User: What is the target, and where is its site?

Advisor: It is a YbaB/EbfC family DNA-binding protein from Rhodococcus. The site spans strands, loops and a helical face.

User: Here is the target: MSASDQRVTEIVESVRTRLGALQDCVAALGVVSGTATSPDGLVRAEVDGNGALTGLWLAEALRGHHTRDVTASILATAHEAARVAAAERARLLGELRGALG

And the starting antibody Fv: VH: EVQLQESGPSLVKPSQTLSLTCSVTGDSVSRLLLSWIRKFPGNKLEYMGYIDRFGSTYYHPSLKSRISITRDTSKNQHYLQLSSVTTEDTATYYCANRGFQYWGEGTLVTVSA VL: DIVLTQSPATLSVTPGDSVSLSCRASQSVSSFLHWYQQKSHESPRLLIKYADELESGIPSRFSGSGSGTDFTLSINSVETEDFGMYFCQQILQYPATFGGGTKLEIK

Structure prediction before any mutation:
Amino acid sequence: MSASDQRVTEIVESVRTRLGALQDCVAALGVVSGTATSPDGLVRAEVDGNGALTGLWLAEALRGHHTRDVTASILATAHEAARVAAAERARLLGELRGALG
Amino acid sequence: EVQLQESGPSLVKPSQTLSLTCSVTGDSVSRLLLSWIRKFPGNKLEYMGYIDRFGSTYYHPSLKSRISITRDTSKNQHYLQLSSVTTEDTATYYCANRGFQYWGEGTLVTVSA
Amino acid sequence: DIVLTQSPATLSVTPGDSVSLSCRASQSVSSFLHWYQQKSHESPRLLIKYADELESGIPSRFSGSGSGTDFTLSINSVETEDFGMYFCQQILQYPATFGGGTKLEIK
């Protein structure tokens, strides 16, 4: 095997490795989600990779709060879940950029 | 009655990893949301992070690259690891439940050469 | 982060005086504000939850008020065991930040 043939083989294996990493990142991007729980533990929210709310859980203890306070907690918690999902999406897009480059 | 107790080394050298344990009695760590808080010299309190009953974590942004909060439901324990410590990490470390009614006694950790 | 500013930094009083401690938030936290007492070499002790709810086992001389950005902890007729540090904490959003504290000391 010539030195030129060995070099072509090394390039092909490098491309296969990068393709595998790219495929893993694309698959992970398809299942991105974010969850968060409020600091007092009374609200939990889940969002998908686009930030859409896909789950919301409210503890019974919220019955003792004014609706405006419950609303504020829900919004803060959903926003935190969205931040978590956005951060994971950004991390995966960074890994994807690295695999391409 | 819920009781929390921190344990771990009181002295850690710079660049090492600080490792603390919070032992829980009177309830299960799988049901209890626990947070880690530290108090610096000069009475400044800092919320460090938590782990929820689903195993999801939150970390203070300033600590995110260095902090790990985990739990072991079979031992009813929560763990704090803080890597690459400096003298600025010298503080009393507490664990507390999410309602903050129950706090551990706190453990002073000094980071010194 | 939501910044909590406590004032005064130090409050010197005689037992029997009534006092008010202030906590101001950099943005609204609705009623999601707790108050703590911490004496030397002790863990924080929850006094008031959700701005105005007295925690079980806390003397009725403690009370809390406020909503949004301005909160007050009141102690009616300070007793000798009340001297120490007082902290506020917001629990609306992460990080669940604390105020810098007010030291209540004997005059």

How should I read the results?

Advisor: All structures and binding effects here are computed predictions rather than experimental measurements. Numbering is sequential along each chain. Each variant is compared with the parent sequence, meaning the best design so far.

User: What does light Y94R do in CDR-L3?

Advisor: It is predicted to weaken binding. Arginine touches target A36 and forms a salt bridge with E80, but gives up tyrosine's hydrogen bonds to the target's T37 and S38 backbone and its packing against S38 and P39. The charge pair apparently cannot compensate.

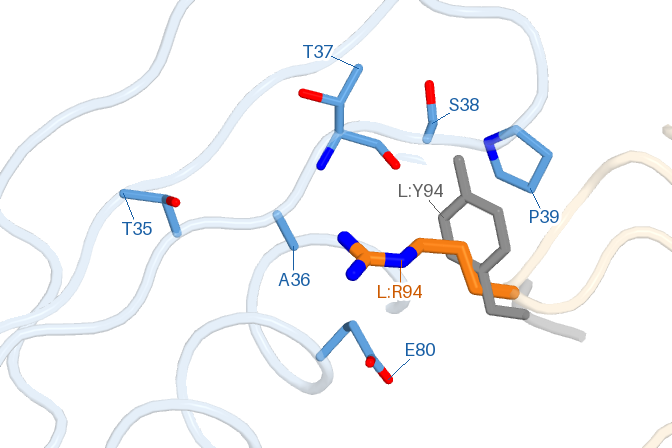
Light Y94R beside target T35 to P39 and E80, with the old side chain gray, the new one orange and target residues blue. In every panel, a dashed line is a polar contact in that particular model; some don't hold up in repeat predictions, and the text doesn't count them.

User: And light Y50A, in CDR-L2?

Advisor: This variant is far less likely to bind, by the model. Tyrosine hydrogen-bonds to target D40 and rests against D40 and H65. Alanine has neither ring nor hydroxyl, and the complex can no longer be placed reliably.

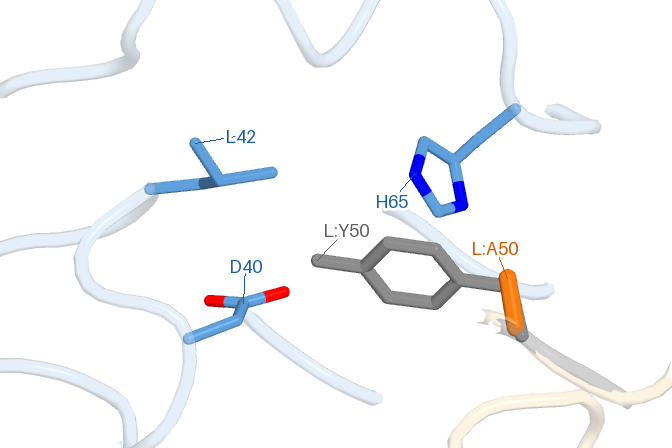
Light Y50A with target D40, L42 and H65.

User: What about heavy D52R, in CDR-H2?

Advisor: It is a much poorer predicted binder, with no dependable pose. Aspartate only grazes target T37, so its contacts don't explain the drop. A long, positive side chain may simply not fit here.

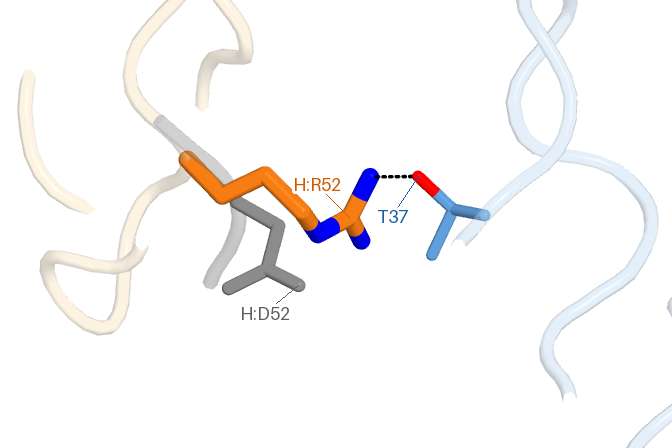
Heavy D52R with target T37.

User: How do light F32Y, in CDR-L1, and light Y94T fare together?

Advisor: The pair is predicted to strengthen binding and enters the parent sequence. Light Y32 keeps the ring's contact with target D69 and S73, adding hydrogen bonds to H65 and the D69 backbone. Light T94 loses tyrosine's backbone bonds and only skims the target. Elsewhere, heavy Y50 settles against target T37, and light S31 gains a backbone hydrogen bond with target D69. Neither swap can be credited alone.

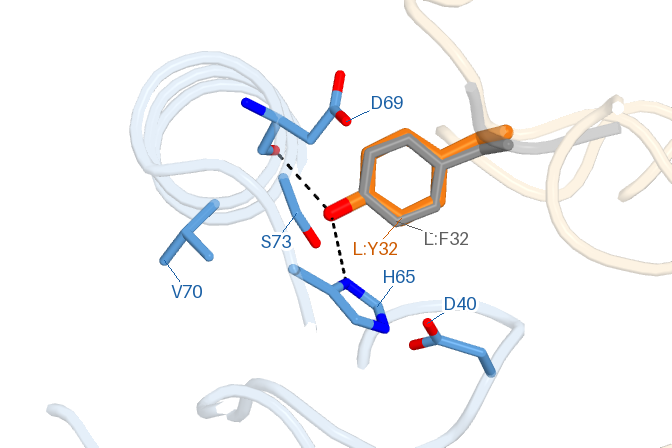
Light F32Y with target H65, D69 and S73.

User: What happens with heavy R98S, in CDR-H3?

Advisor: It gives a better predicted binder and is carried forward. In the parent sequence, arginine lies against target G41; serine meets D40 instead, while light I91 loses its packing with target P39. A small side chain may sit more comfortably against this loop.

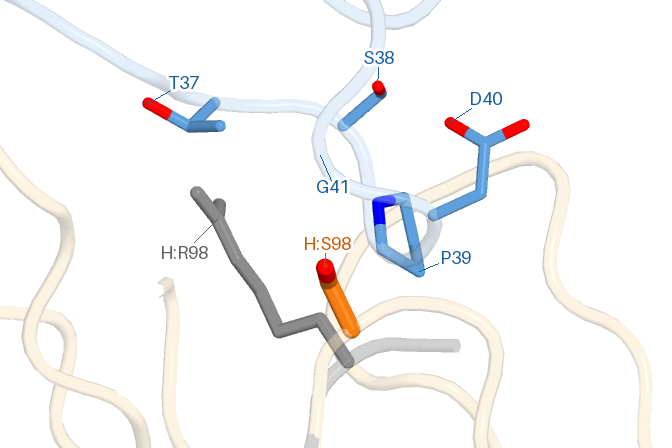
Heavy R98S with target T37 to G41.

User: And light L92V, in CDR-L3?

Advisor: The swap is predicted to weaken binding. Leucine covers A72, S73 and A76 on the target helix, whereas valine reaches only A72. Light S30 gains contact with target D69, but the lost nonpolar reach seems to matter more.

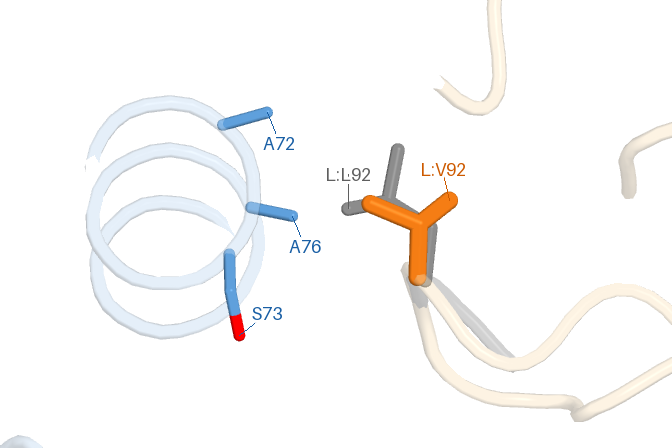
Light L92V with target A72, S73 and A76.

User: What does light T94Q do?

Advisor: Predicted binding is about the same, so threonine stays. Threonine only brushes target T37, P39 and E80. Glutamine leans on P39, as light I91 now does, without evident benefit.

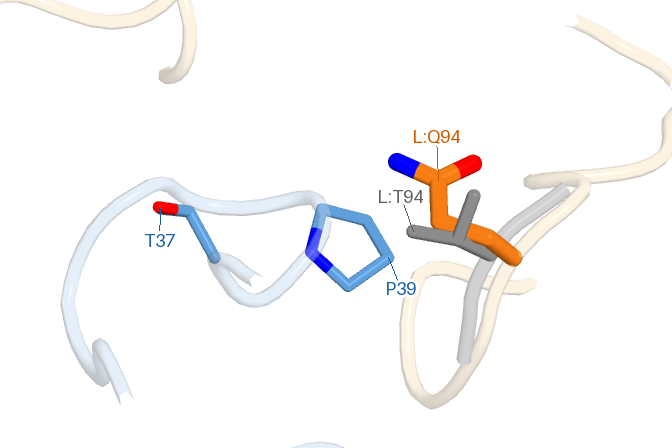
Light T94Q with target T37 and P39.

User: What about the reversal, light Y32F?

Advisor: It is about as likely to bind, by the model, and tyrosine stays. The ring still meets target D69 and S73, but its hydrogen bonds go, along with light S31's backbone bond and light L92's contact with target S73. The hydroxyl looks dispensable, hinting that light Y94T contributes to the earlier gain, though the parent sequence differs here.

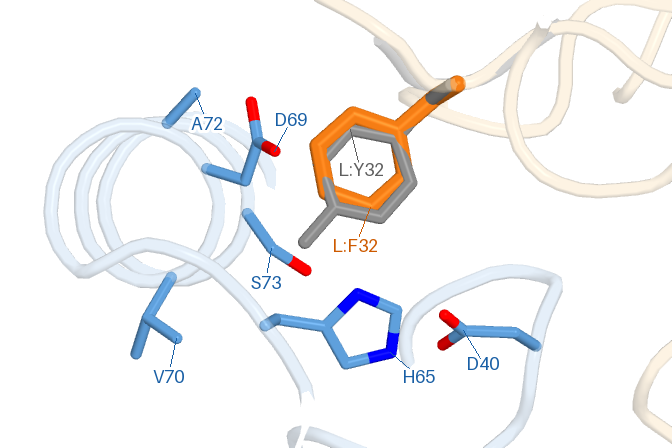
Light Y32F with target H65, D69 and S73.

User: And light I91V, in CDR-L3?

Advisor: Predicted binding hardly moves, and isoleucine is kept. Both side chains make only glancing contact with target P39 and D40, so trimming probably removes little of use.

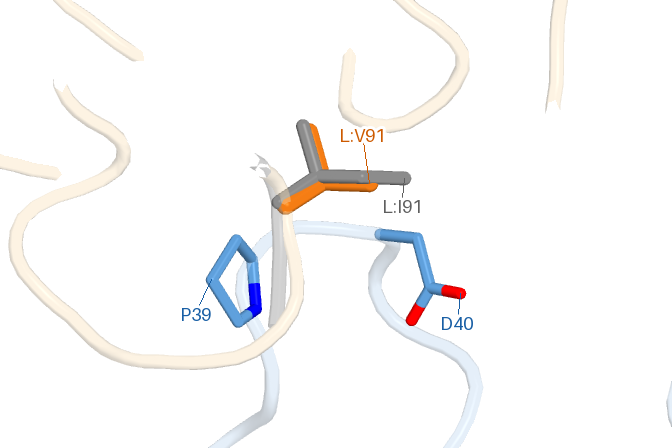
Light I91V with target P39 and D40.

User: How does light S30R fare in CDR-L1?

Advisor: It is a comparable predicted binder and is not adopted. Serine's hydrogen bond to target D69 becomes a salt bridge, with arginine lying along R68, D69 and A72. Light S31 loses its backbone bond with target D69, perhaps offsetting the gain.

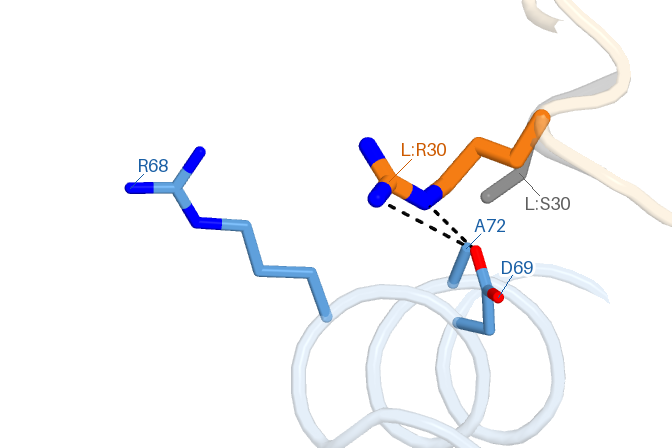
Light S30R with target R68, D69 and A72.

User: What does light A96E do in CDR-L3?

Advisor: It is predicted to weaken binding sharply, and no trustworthy pose emerges. Alanine sits against target P39, so glutamate probably forces bulk and an unpaired charge against that nonpolar ring.

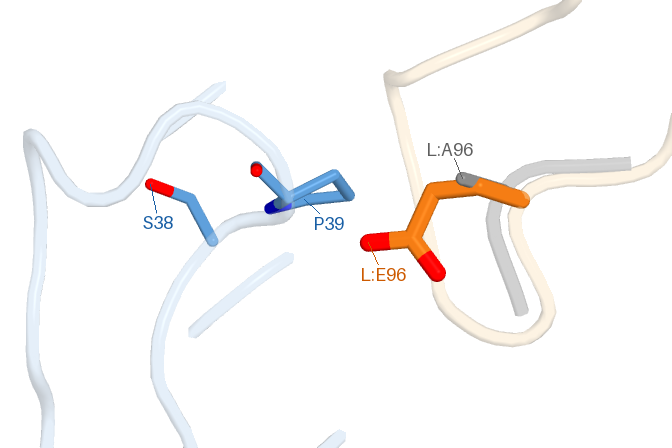
Light A96E laid onto the earlier design's pose, with target S38 and P39.

User: And light A96V?

Advisor: This variant is more likely to bind, by the model, and becomes the parent sequence. Valine touches target P39 just as alanine does, while light L92 loses contact with target S73. The contacts alone don't explain the gain, but a slightly larger nonpolar group may fill the space by the proline better.

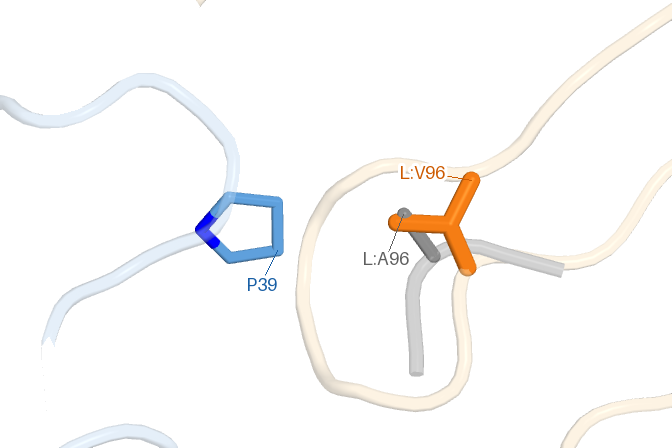
Light A96V with target P39.

User: What about heavy Y58P, in CDR-H2?

Advisor: It is a poorer predicted binder. Tyrosine rests against target E80, while proline holds no lasting contact, and heavy L33 also slips off target T37. Besides removing the aromatic ring, proline may distort the local backbone.

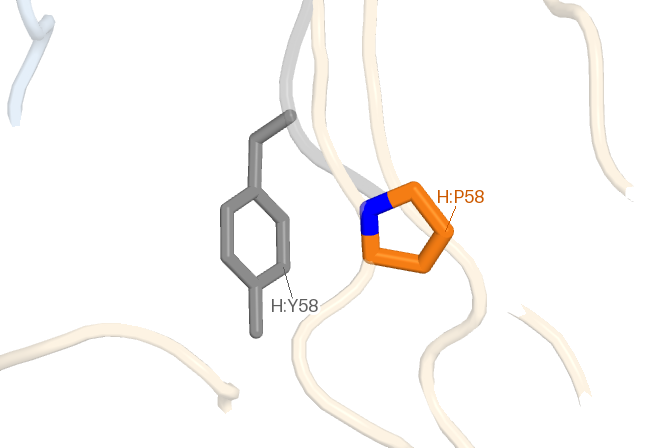
Heavy Y58P, with the old binder laid onto the new pose and no target residue near enough to draw.

User: How does heavy S56D fare in the same loop?

Advisor: Predicted binding is essentially unchanged, so serine stays. Serine scarcely reaches target T35 and R44, whereas aspartate hydrogen-bonds to T35 and forms a salt bridge with R44. The cost of stripping water from the charges may cancel the benefit.

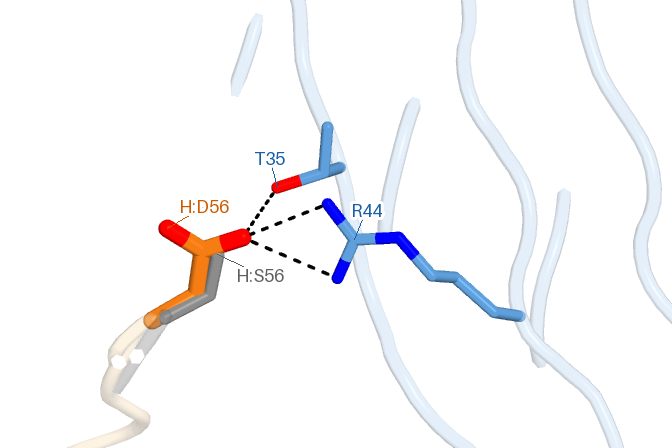
Heavy S56D with target T35 and R44.

User: What happens with light Y32F and light Y50F together?

Advisor: The pair is predicted to weaken binding. Both rings keep their packing, but light 32 loses its hydrogen bond to the target's D69 backbone, and light 50 its bond to target D40. Since Y32F alone is neutral in an earlier parent sequence, the D40 bond is the likelier cause, though no variant isolates Y50F.

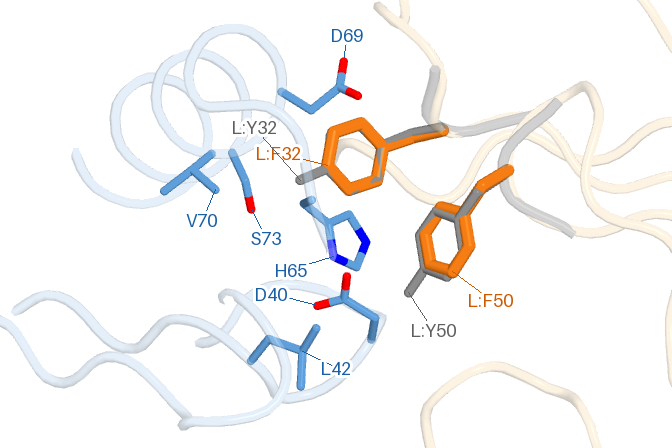
Light Y32F and light Y50F with target D40, H65, D69 and S73.

User: And heavy R53Q, in CDR-H2?

Advisor: By the model, it is about as likely to bind, and arginine remains. Arginine's contact with target W57 gives way to a glutamine hydrogen bond with the G41 backbone. Heavy F54 picks up target W57, which may even out the trade.

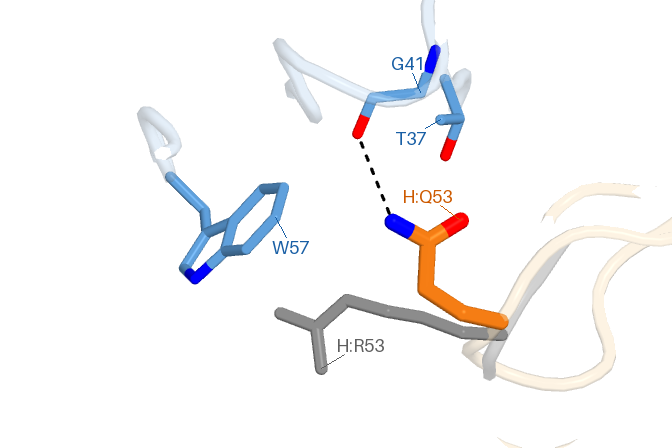
Heavy R53Q with target T37, G41 and W57.

User: What does heavy L33M do in CDR-H1?

Advisor: It makes no clear difference to predicted binding, so leucine stays. Leucine touches target T37, and methionine extends to P39 and G41 as well. Restraining its more flexible side chain may cost what the extra reach earns.

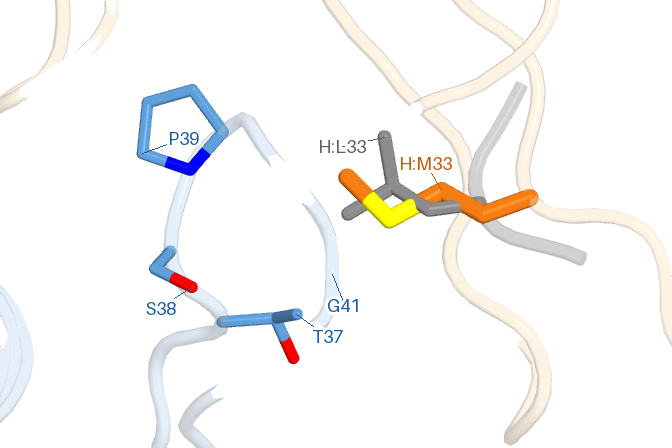
Heavy L33M with target T37, S38, P39 and G41.

User: Which design comes out best overall?

Advisor: The one carrying heavy R98S with light F32Y, Y94T and A96V. It is a far better predicted binder than the start, and its interface is modelled with confidence.

Its sequence is: VH: EVQLQESGPSLVKPSQTLSLTCSVTGDSVSRLLLSWIRKFPGNKLEYMGYIDRFGSTYYHPSLKSRISITRDTSKNQHYLQLSSVTTEDTATYYCANSGFQYWGEGTLVTVSA VL: DIVLTQSPATLSVTPGDSVSLSCRASQSVSSYLHWYQQKSHESPRLLIKYADELESGIPSRFSGSGSGTDFTLSINSVETEDFGMYFCQQILQTPVTFGGGTKLEIK

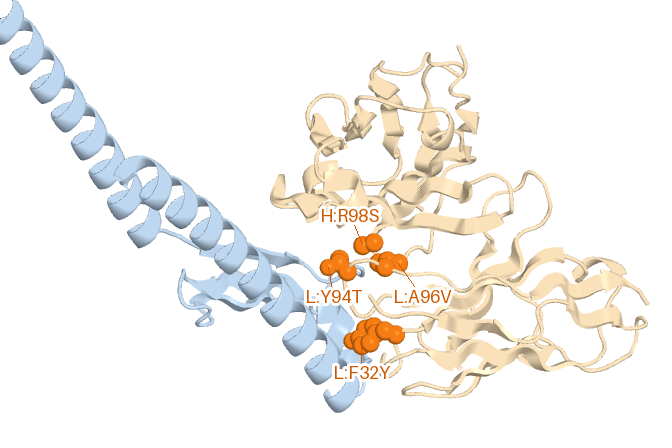
The whole final complex, with the target pale blue, the binder pale orange and side chains that differ from the start as orange spheres.

User: What does this target want from a binder?

Advisor: At the target's loops, the predictions favor tyrosine at light 50, bonding to D40 and resting on H65, and a compact nonpolar valine at light 96 against P39. They also prefer serine to arginine at heavy 98. Along the target helix, they favor leucine's reach at light 92 over A72 and A76, and tyrosine over proline at heavy 58 beside E80. Either tyrosine or phenylalanine serves at light 32, while light S30 and S31 hydrogen-bond to target D69.

On the strands, heavy L33, Y50 and D52 gather around target T37, heavy D52 and F54 engage target R44, and heavy R53 meets target W57. Threonine or glutamine suits light 94.

The predictions argue against arginine at heavy 52 or light 94, glutamate at light 96, shortening light 50 or 92, and removing the hydroxyls of light 32 and 50 together. Added salt bridges bring no predicted gain at the positions tried, so a close fit appears to matter more than extra charge pairs.